Sequence edits in a minibinder against an SOS-response transcriptional repressor

The target is an SOS-response transcriptional repressor, possibly a single domain of it.

Target sequence: MRNFKLKAFFTQNGIKLKDVAKDLKITESTFSQKINRKNGKDFTTREIKYLCEKYNLSSDNYFF

Starting minibinder sequence: DNPDDLEITLRRLGDGGTFLAIARNFKTGVTVPVTILVIRRGDRIVFIVRPAPSAKDPRAVRRFAEENRRRMRMVFRELTHKRVTIEIQ

Folding the sequences together gives this model.
């Protein structure tokens, strides 16, 4: 199941996935797998906290 | 208790608010698999934590959860900005 809401947020705000991956200190490929929920790749609570704080996101709406 | 000692990887299972999770305590190096059910009550969220079906030692997983109950509450409080209750089953 894909996280369409999070991906749409990045697209609508002109945020490049490669830049987000760099901030999380992971590869763009790994980040793409996490956002698309492929191969058992998921976000950690640390990554969720970082993204919500940087982009002022509600974790309820985007991750829970 | 330091919430930075605990990290949880969450994978949503379907649409019903259930997650498969791997919880890791960096201070002890212990990692356990849990199922987390999220129940929302306005400005309050209840996280029901159980050993995952894959857990080889459910009692050890419950013990881990009790030992980290406060850290889990702090982690999820920081993420949700709501009152958090951790219910361990």

All structures and binding effects here are predicted by a model, and none has been measured in an experiment.

The first trial is T9→H, in the binder's first strand, where the threonine rests against the target's D42. Predicted affinity falls, so the starting design remains the baseline. The histidine lies against target T44 instead, and binder R11 also loses its contact with D42. The larger ring probably disturbs the fit of this strand along the target loop.

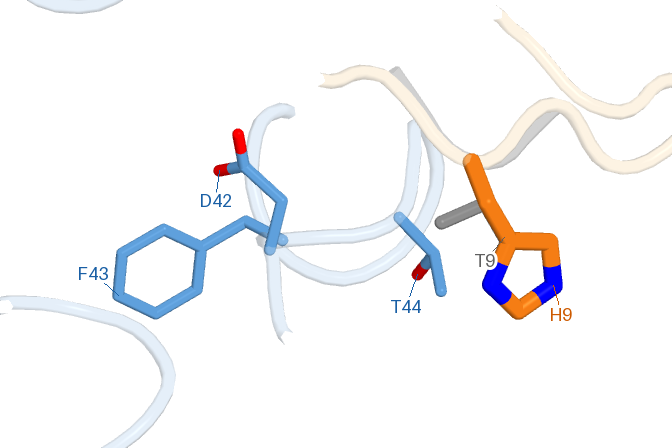
T9→H beside target D42, F43 and T44, with the old side chain in gray, the new one in orange and target residues in blue. Each close-up shows one of several predicted models, with close polar atoms joined by dashes; some don't hold up in repeat predictions, and the text doesn't count them.

The next edit, I45→S, is in the binder's fourth strand, where the isoleucine only grazes the target's D60. The variant is expected to be a much stronger binder and becomes the baseline. Serine makes no lasting target contact, but binder R40 now lies against D60 and hydrogen bonds to its backbone. The benefit is likely indirect: removing a bulky hydrophobic group beside an aspartate may let the arginine settle there.

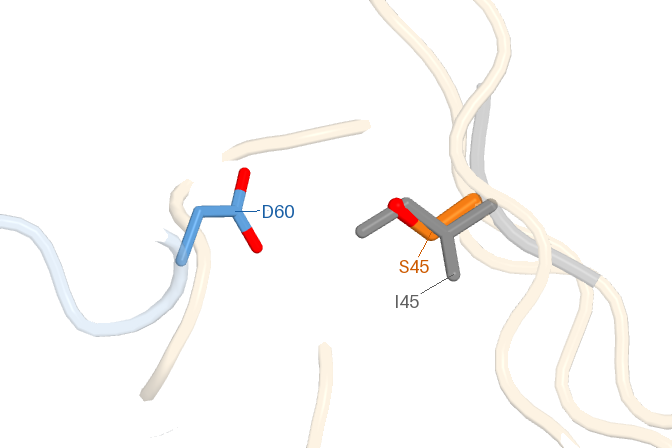
I45→S in the binder, shown with target D60.

In the binder's first helix, L79→I alters a leucine that touches target T45, I48, K49 and F64 and makes a backbone hydrogen bond to S59. Predicted affinity rises, and the edit is kept. Isoleucine retains all of those contacts, while binder F47 now reaches target F64 and binder F76 reaches target T45. Moving the side chain's branch point seems to let the surrounding hydrophobic residues fit together more closely.

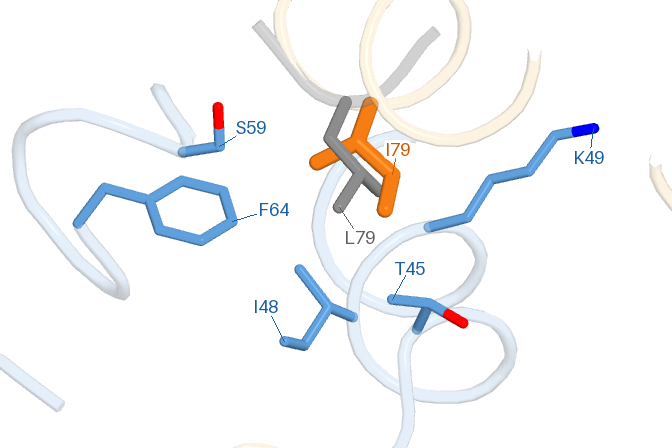
L79→I among target T45, I48, K49, S59 and F64.

F26→K replaces a binder loop phenylalanine that leans on the target's R46. Predicted affinity is about the same, and the baseline stands. The lysine finds no steady partner, and binder E7 stops packing against R46 as well. Packing around this arginine apparently contributes little.

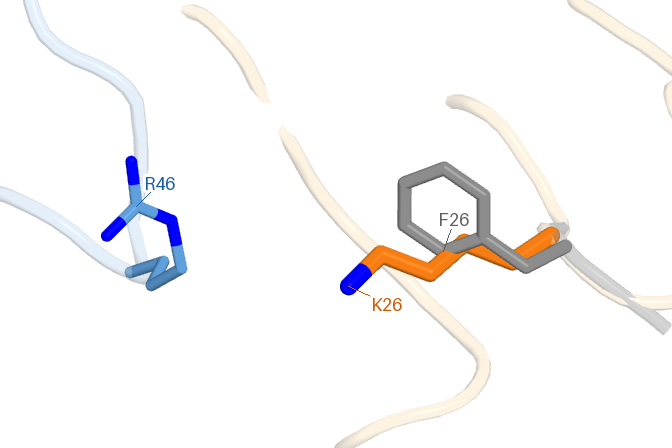
F26→K, shown with target R46.

D43→N removes the charge from a binder loop residue that has no consistent contact with the target. The variant is expected to bind about as well as the baseline and is set aside. Asparagine does not engage the target either. Binder R12 is no longer close to the like-charged target R37, but that shift brings no evident benefit here.

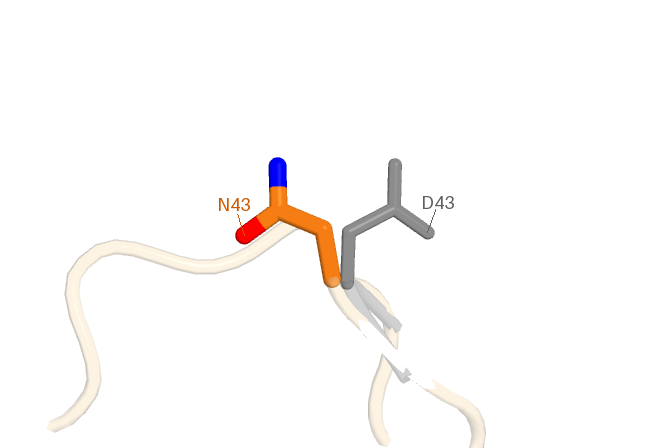
D43→N, with no target residue near enough to draw.

Back in the first strand, I8→Q changes a binder residue that packs against target T45 and hydrogen bonds to it through the main chain, including a backbone-to-backbone pairing. Predicted affinity falls sharply, and isoleucine stays. The model cannot place this variant on the target with confidence, so there are no new contacts to interpret. Glutamine could in principle make the same backbone bonds, which suggests that the hydrophobic, strand-favoring isoleucine is needed to hold this segment in position.

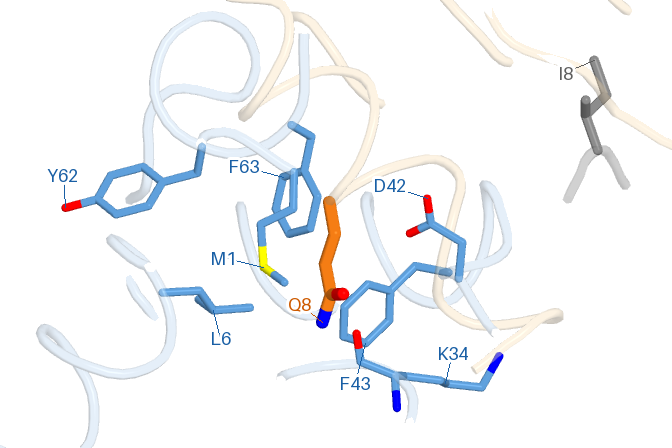
I8→Q laid onto the baseline's pose, with target residues including M1, D42, F43 and F63.

F19→N is in the binder's second strand, where the phenylalanine meets F64, the last residue of the target sequence. This variant is expected to be a much weaker binder and is dropped. Asparagine has no stable contact with the target, and binder I8 loses its packing against target T45. A small polar amide is probably a poor substitute for a ring against F64, and the resulting gap may unsettle the first strand too.

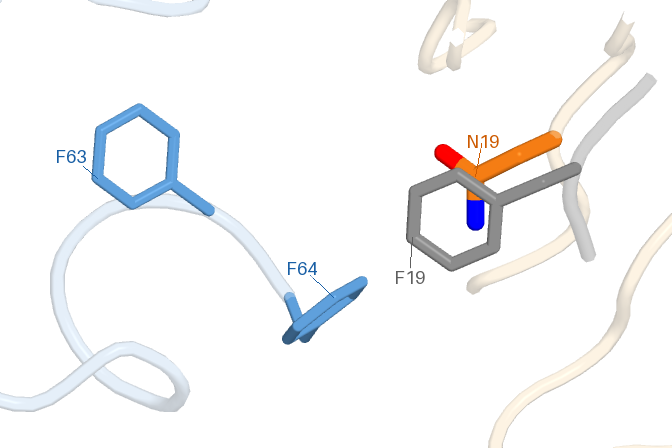
F19→N beside target F63 and F64.

R12→P edits the binder's first strand, at an arginine that hydrogen bonds to the backbone of target F63 and lies against target R37, putting two positive charges close together. Predicted affinity rises, and proline joins the baseline. It gives up the F63 bond but still touches R37, which gains a backbone hydrogen bond from binder G14 and a salt bridge with binder D15. Charge relief may help, although separating the arginines did not suffice in the D43→N trial. Proline's rigid backbone may also shape the loop that follows.

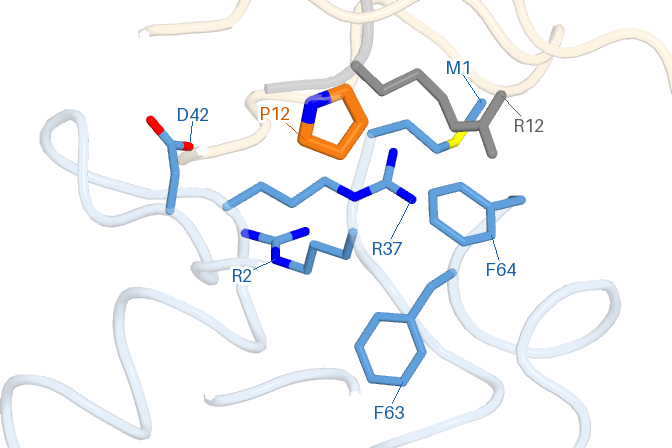
R12→P with target M1, R2, R37, D42, F63 and F64.

Near the binder's N-terminus, D4→Q changes a loop residue whose backbone hydrogen bonds to target R46. Predicted affinity holds level, so the aspartate is retained. Glutamine makes the same bond, as is reasonable for a main-chain interaction. Binder D15 picks up a hydrogen bond to the backbone of target M1, with no apparent effect.

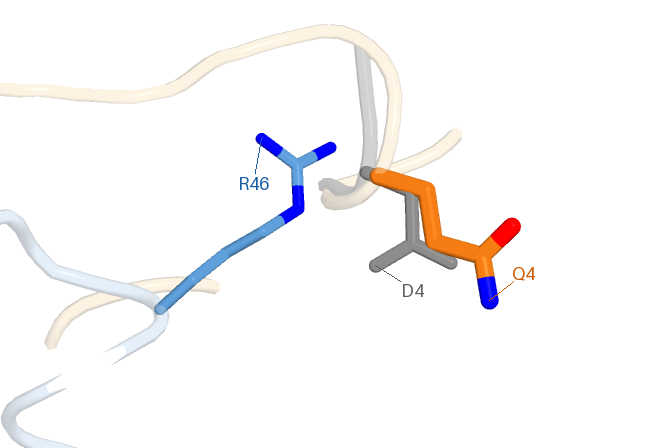
D4→Q next to target R46.

E78→Q neutralizes a glutamate in the binder's first helix that packs against target K49 and forms a salt bridge with it. The variant is expected to be a comparable binder, and the baseline is unchanged. Glutamine still lies against K49 and now hydrogen bonds to it. A neutral polar partner seems to serve this lysine about as well as a charged one.

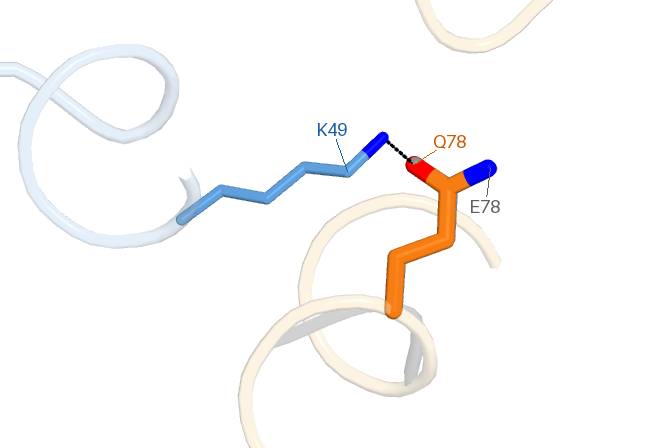
E78→Q next to target K49.

D15→E lengthens a binder loop residue that touches target M1 and forms a salt bridge with target R37. Predicted affinity is essentially unchanged, and the edit is not kept. Glutamate hydrogen bonds to the backbone of target R2 instead, and the bond from binder G14 to R37 disappears. Either the new bond compensates, or the R37 contacts that arrived with P12 are not the main source of that edit's benefit.

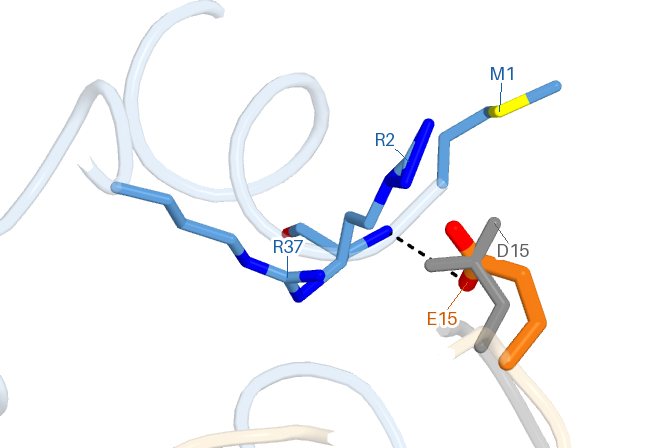
D15→E with target M1, R2 and R37.

I79→H returns to the binder helix position that contacts target T45, I48, K49 and F64 and bonds through its backbone to S59. Predicted affinity falls steeply, so isoleucine remains. Histidine keeps K49 and S59 but leaves T45, I48 and F64, lying against target C52 and E53 and hydrogen bonding to the latter. Binder V38 and T80 lose target F64, and binder F76 loses target T45. New contacts elsewhere, including a salt bridge from binder D4 to target K49, do not make up for this. The site likely needs an aliphatic side chain such as leucine or isoleucine, and a polar ring disrupts the packing around it.

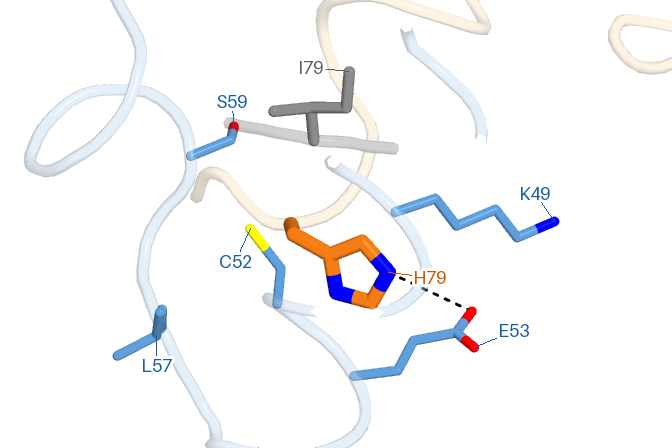
I79→H with the baseline binder laid onto the variant's pose, showing target K49, C52, E53, L57 and S59.

D4→W puts a large aromatic group on the binder loop residue whose only contact is its backbone bond to target R46. The variant is expected to be neither stronger nor weaker as a binder, and it is not carried forward. Tryptophan keeps the bond and spreads across target T45, R46 and K49, while binder E78 stops packing against K49 and binder G14 loses its bond to target R37. The gains and losses may cancel, or covering these polar side chains may simply be worth little.

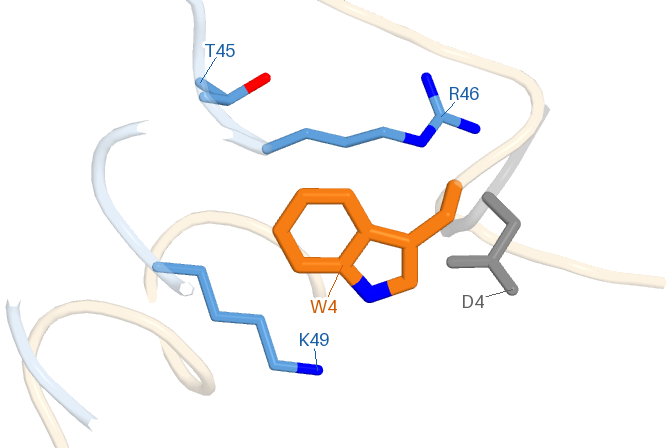
D4→W with target T45, R46 and K49.

E7→L changes a residue in the binder's first strand that rests on target T44 and R46 and pairs with the charge of R46. Predicted affinity stays about where it was, and so does the baseline. Leucine touches both residues, but the salt bridge is gone, as is the backbone bond from binder D4 to R46. Filling this space appears to be enough, with or without the charge.

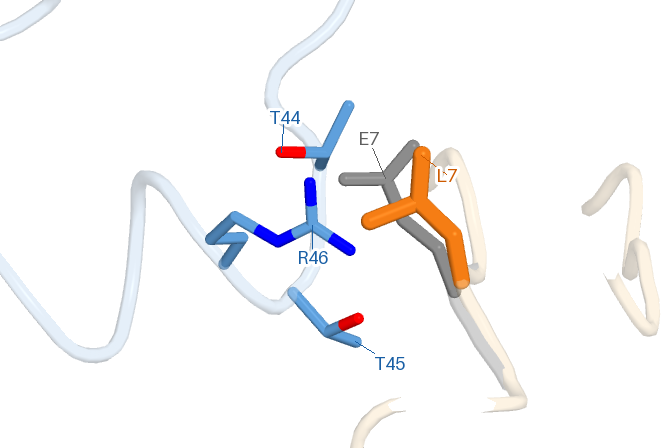
E7→L beside target T44, T45 and R46.

R24→Q is in the binder's second strand, at an arginine with no persistent target contact. The variant is expected to bind much like the baseline, which keeps its arginine. Glutamine also stays clear of the target, so the position probably has little bearing on the interface.

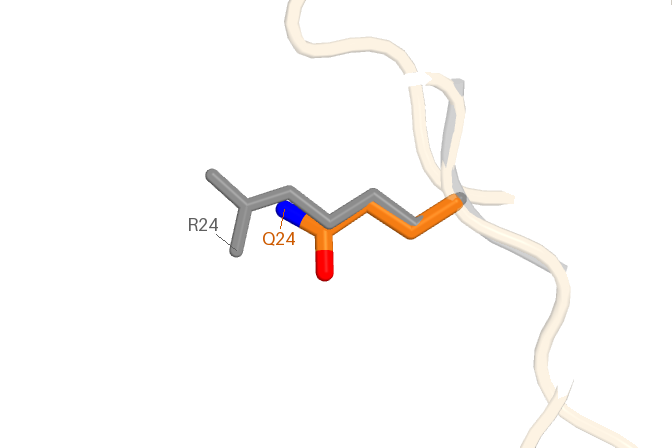
R24→Q, with no target residue within drawing range.

T9→H is now tried on the baseline carrying P12, S45 and I79, where the binder's threonine still rests against target D42. The result is expected to be a weaker binder, and threonine stays. This time histidine hydrogen bonds to D42 and touches both D42 and T44. Binder R11, however, loses its packing and salt bridge with D42 and moves against target G40. Both histidine trials separate R11 from D42, which makes that displacement a plausible common cause.

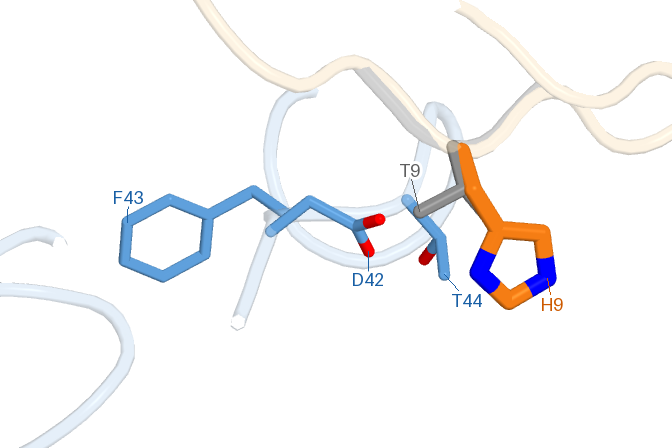
T9→H on the updated baseline, with target D42, F43 and T44.

L10→V shortens a residue in the binder's first strand that pairs backbone to backbone with target F43 and reaches target F64 with its side chain. Predicted affinity falls, and leucine is retained. Valine preserves the pairing but no longer touches F64. Binder F47 also loses F64, and binder G14 and D15 lose their bonds to target R37. Although valine suits a strand, it seems too short to complete the hydrophobic cluster.

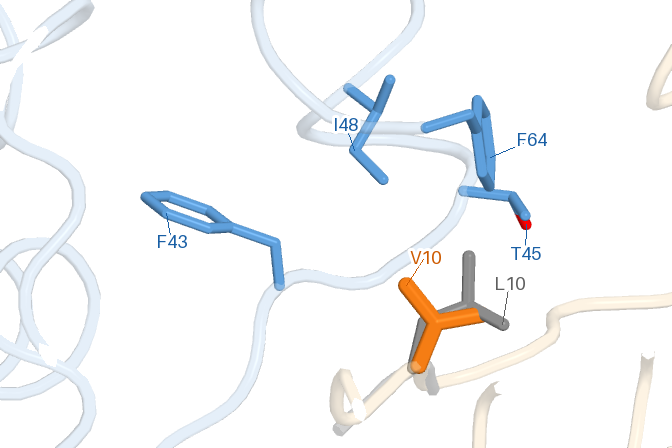
L10→V among target F43, T45, I48 and F64.

E78→D shortens the binder helix glutamate that lies against target K49 and pairs with its charge. Predicted affinity shows no real change, and the baseline keeps glutamate. Aspartate maintains both the packing and the salt bridge. Together with E78→Q, this suggests that neither exact length nor charge is critical here.

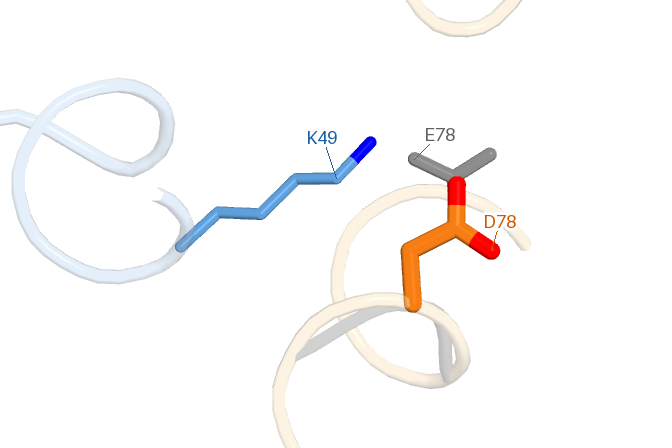
E78→D, shown with target K49.

The best design overall carries I45→S, L79→I and R12→P. It is expected to be a much stronger binder than the starting design, and its interface is modelled with confidence.

Final sequence: DNPDDLEITLRPLGDGGTFLAIARNFKTGVTVPVTILVIRRGDRSVFIVRPAPSAKDPRAVRRFAEENRRRMRMVFREITHKRVTIEIQ

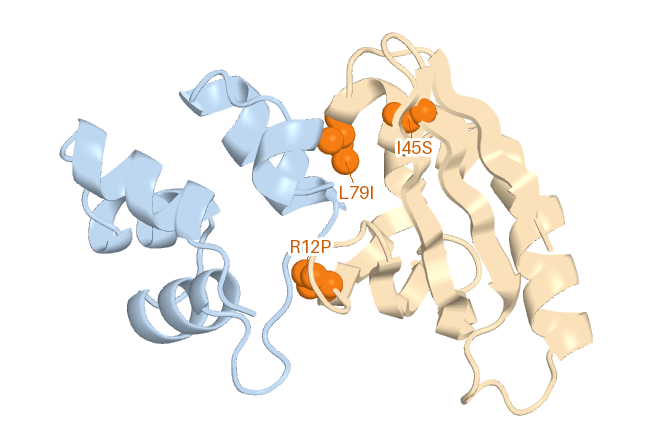
The final complex, with the target in pale blue, the binder in pale orange and the side chains that differ from the start as orange spheres.

Above all, the predictions favor a binder that surrounds target F64 and covers nearby T45 and I48 with hydrophobic side chains. Binder L10, F19, V38, F47, F76, I79 and T80 all meet F64. Among the residues tried, position 19 favors the aromatic ring, position 10 the reach of leucine, and position 79 an aliphatic group, with isoleucine ahead of leucine. Polar or shorter replacements at these positions are the main thing to avoid.

The predictions also favor keeping the binder's first strand paired with the backbone of target F43 and T45, with isoleucine at position 8 and a compact threonine at position 9 that leaves binder R11 beside target D42. At the edges, they prefer proline to arginine at binder position 12, facing target R37, and a small polar serine to isoleucine at binder position 45, near target D60. Binder positions 4, 7, 15, 24, 26, 43 and 78 tolerate the edits tried, so an extra contact or salt bridge at the rim is not by itself a reason to expect tighter binding.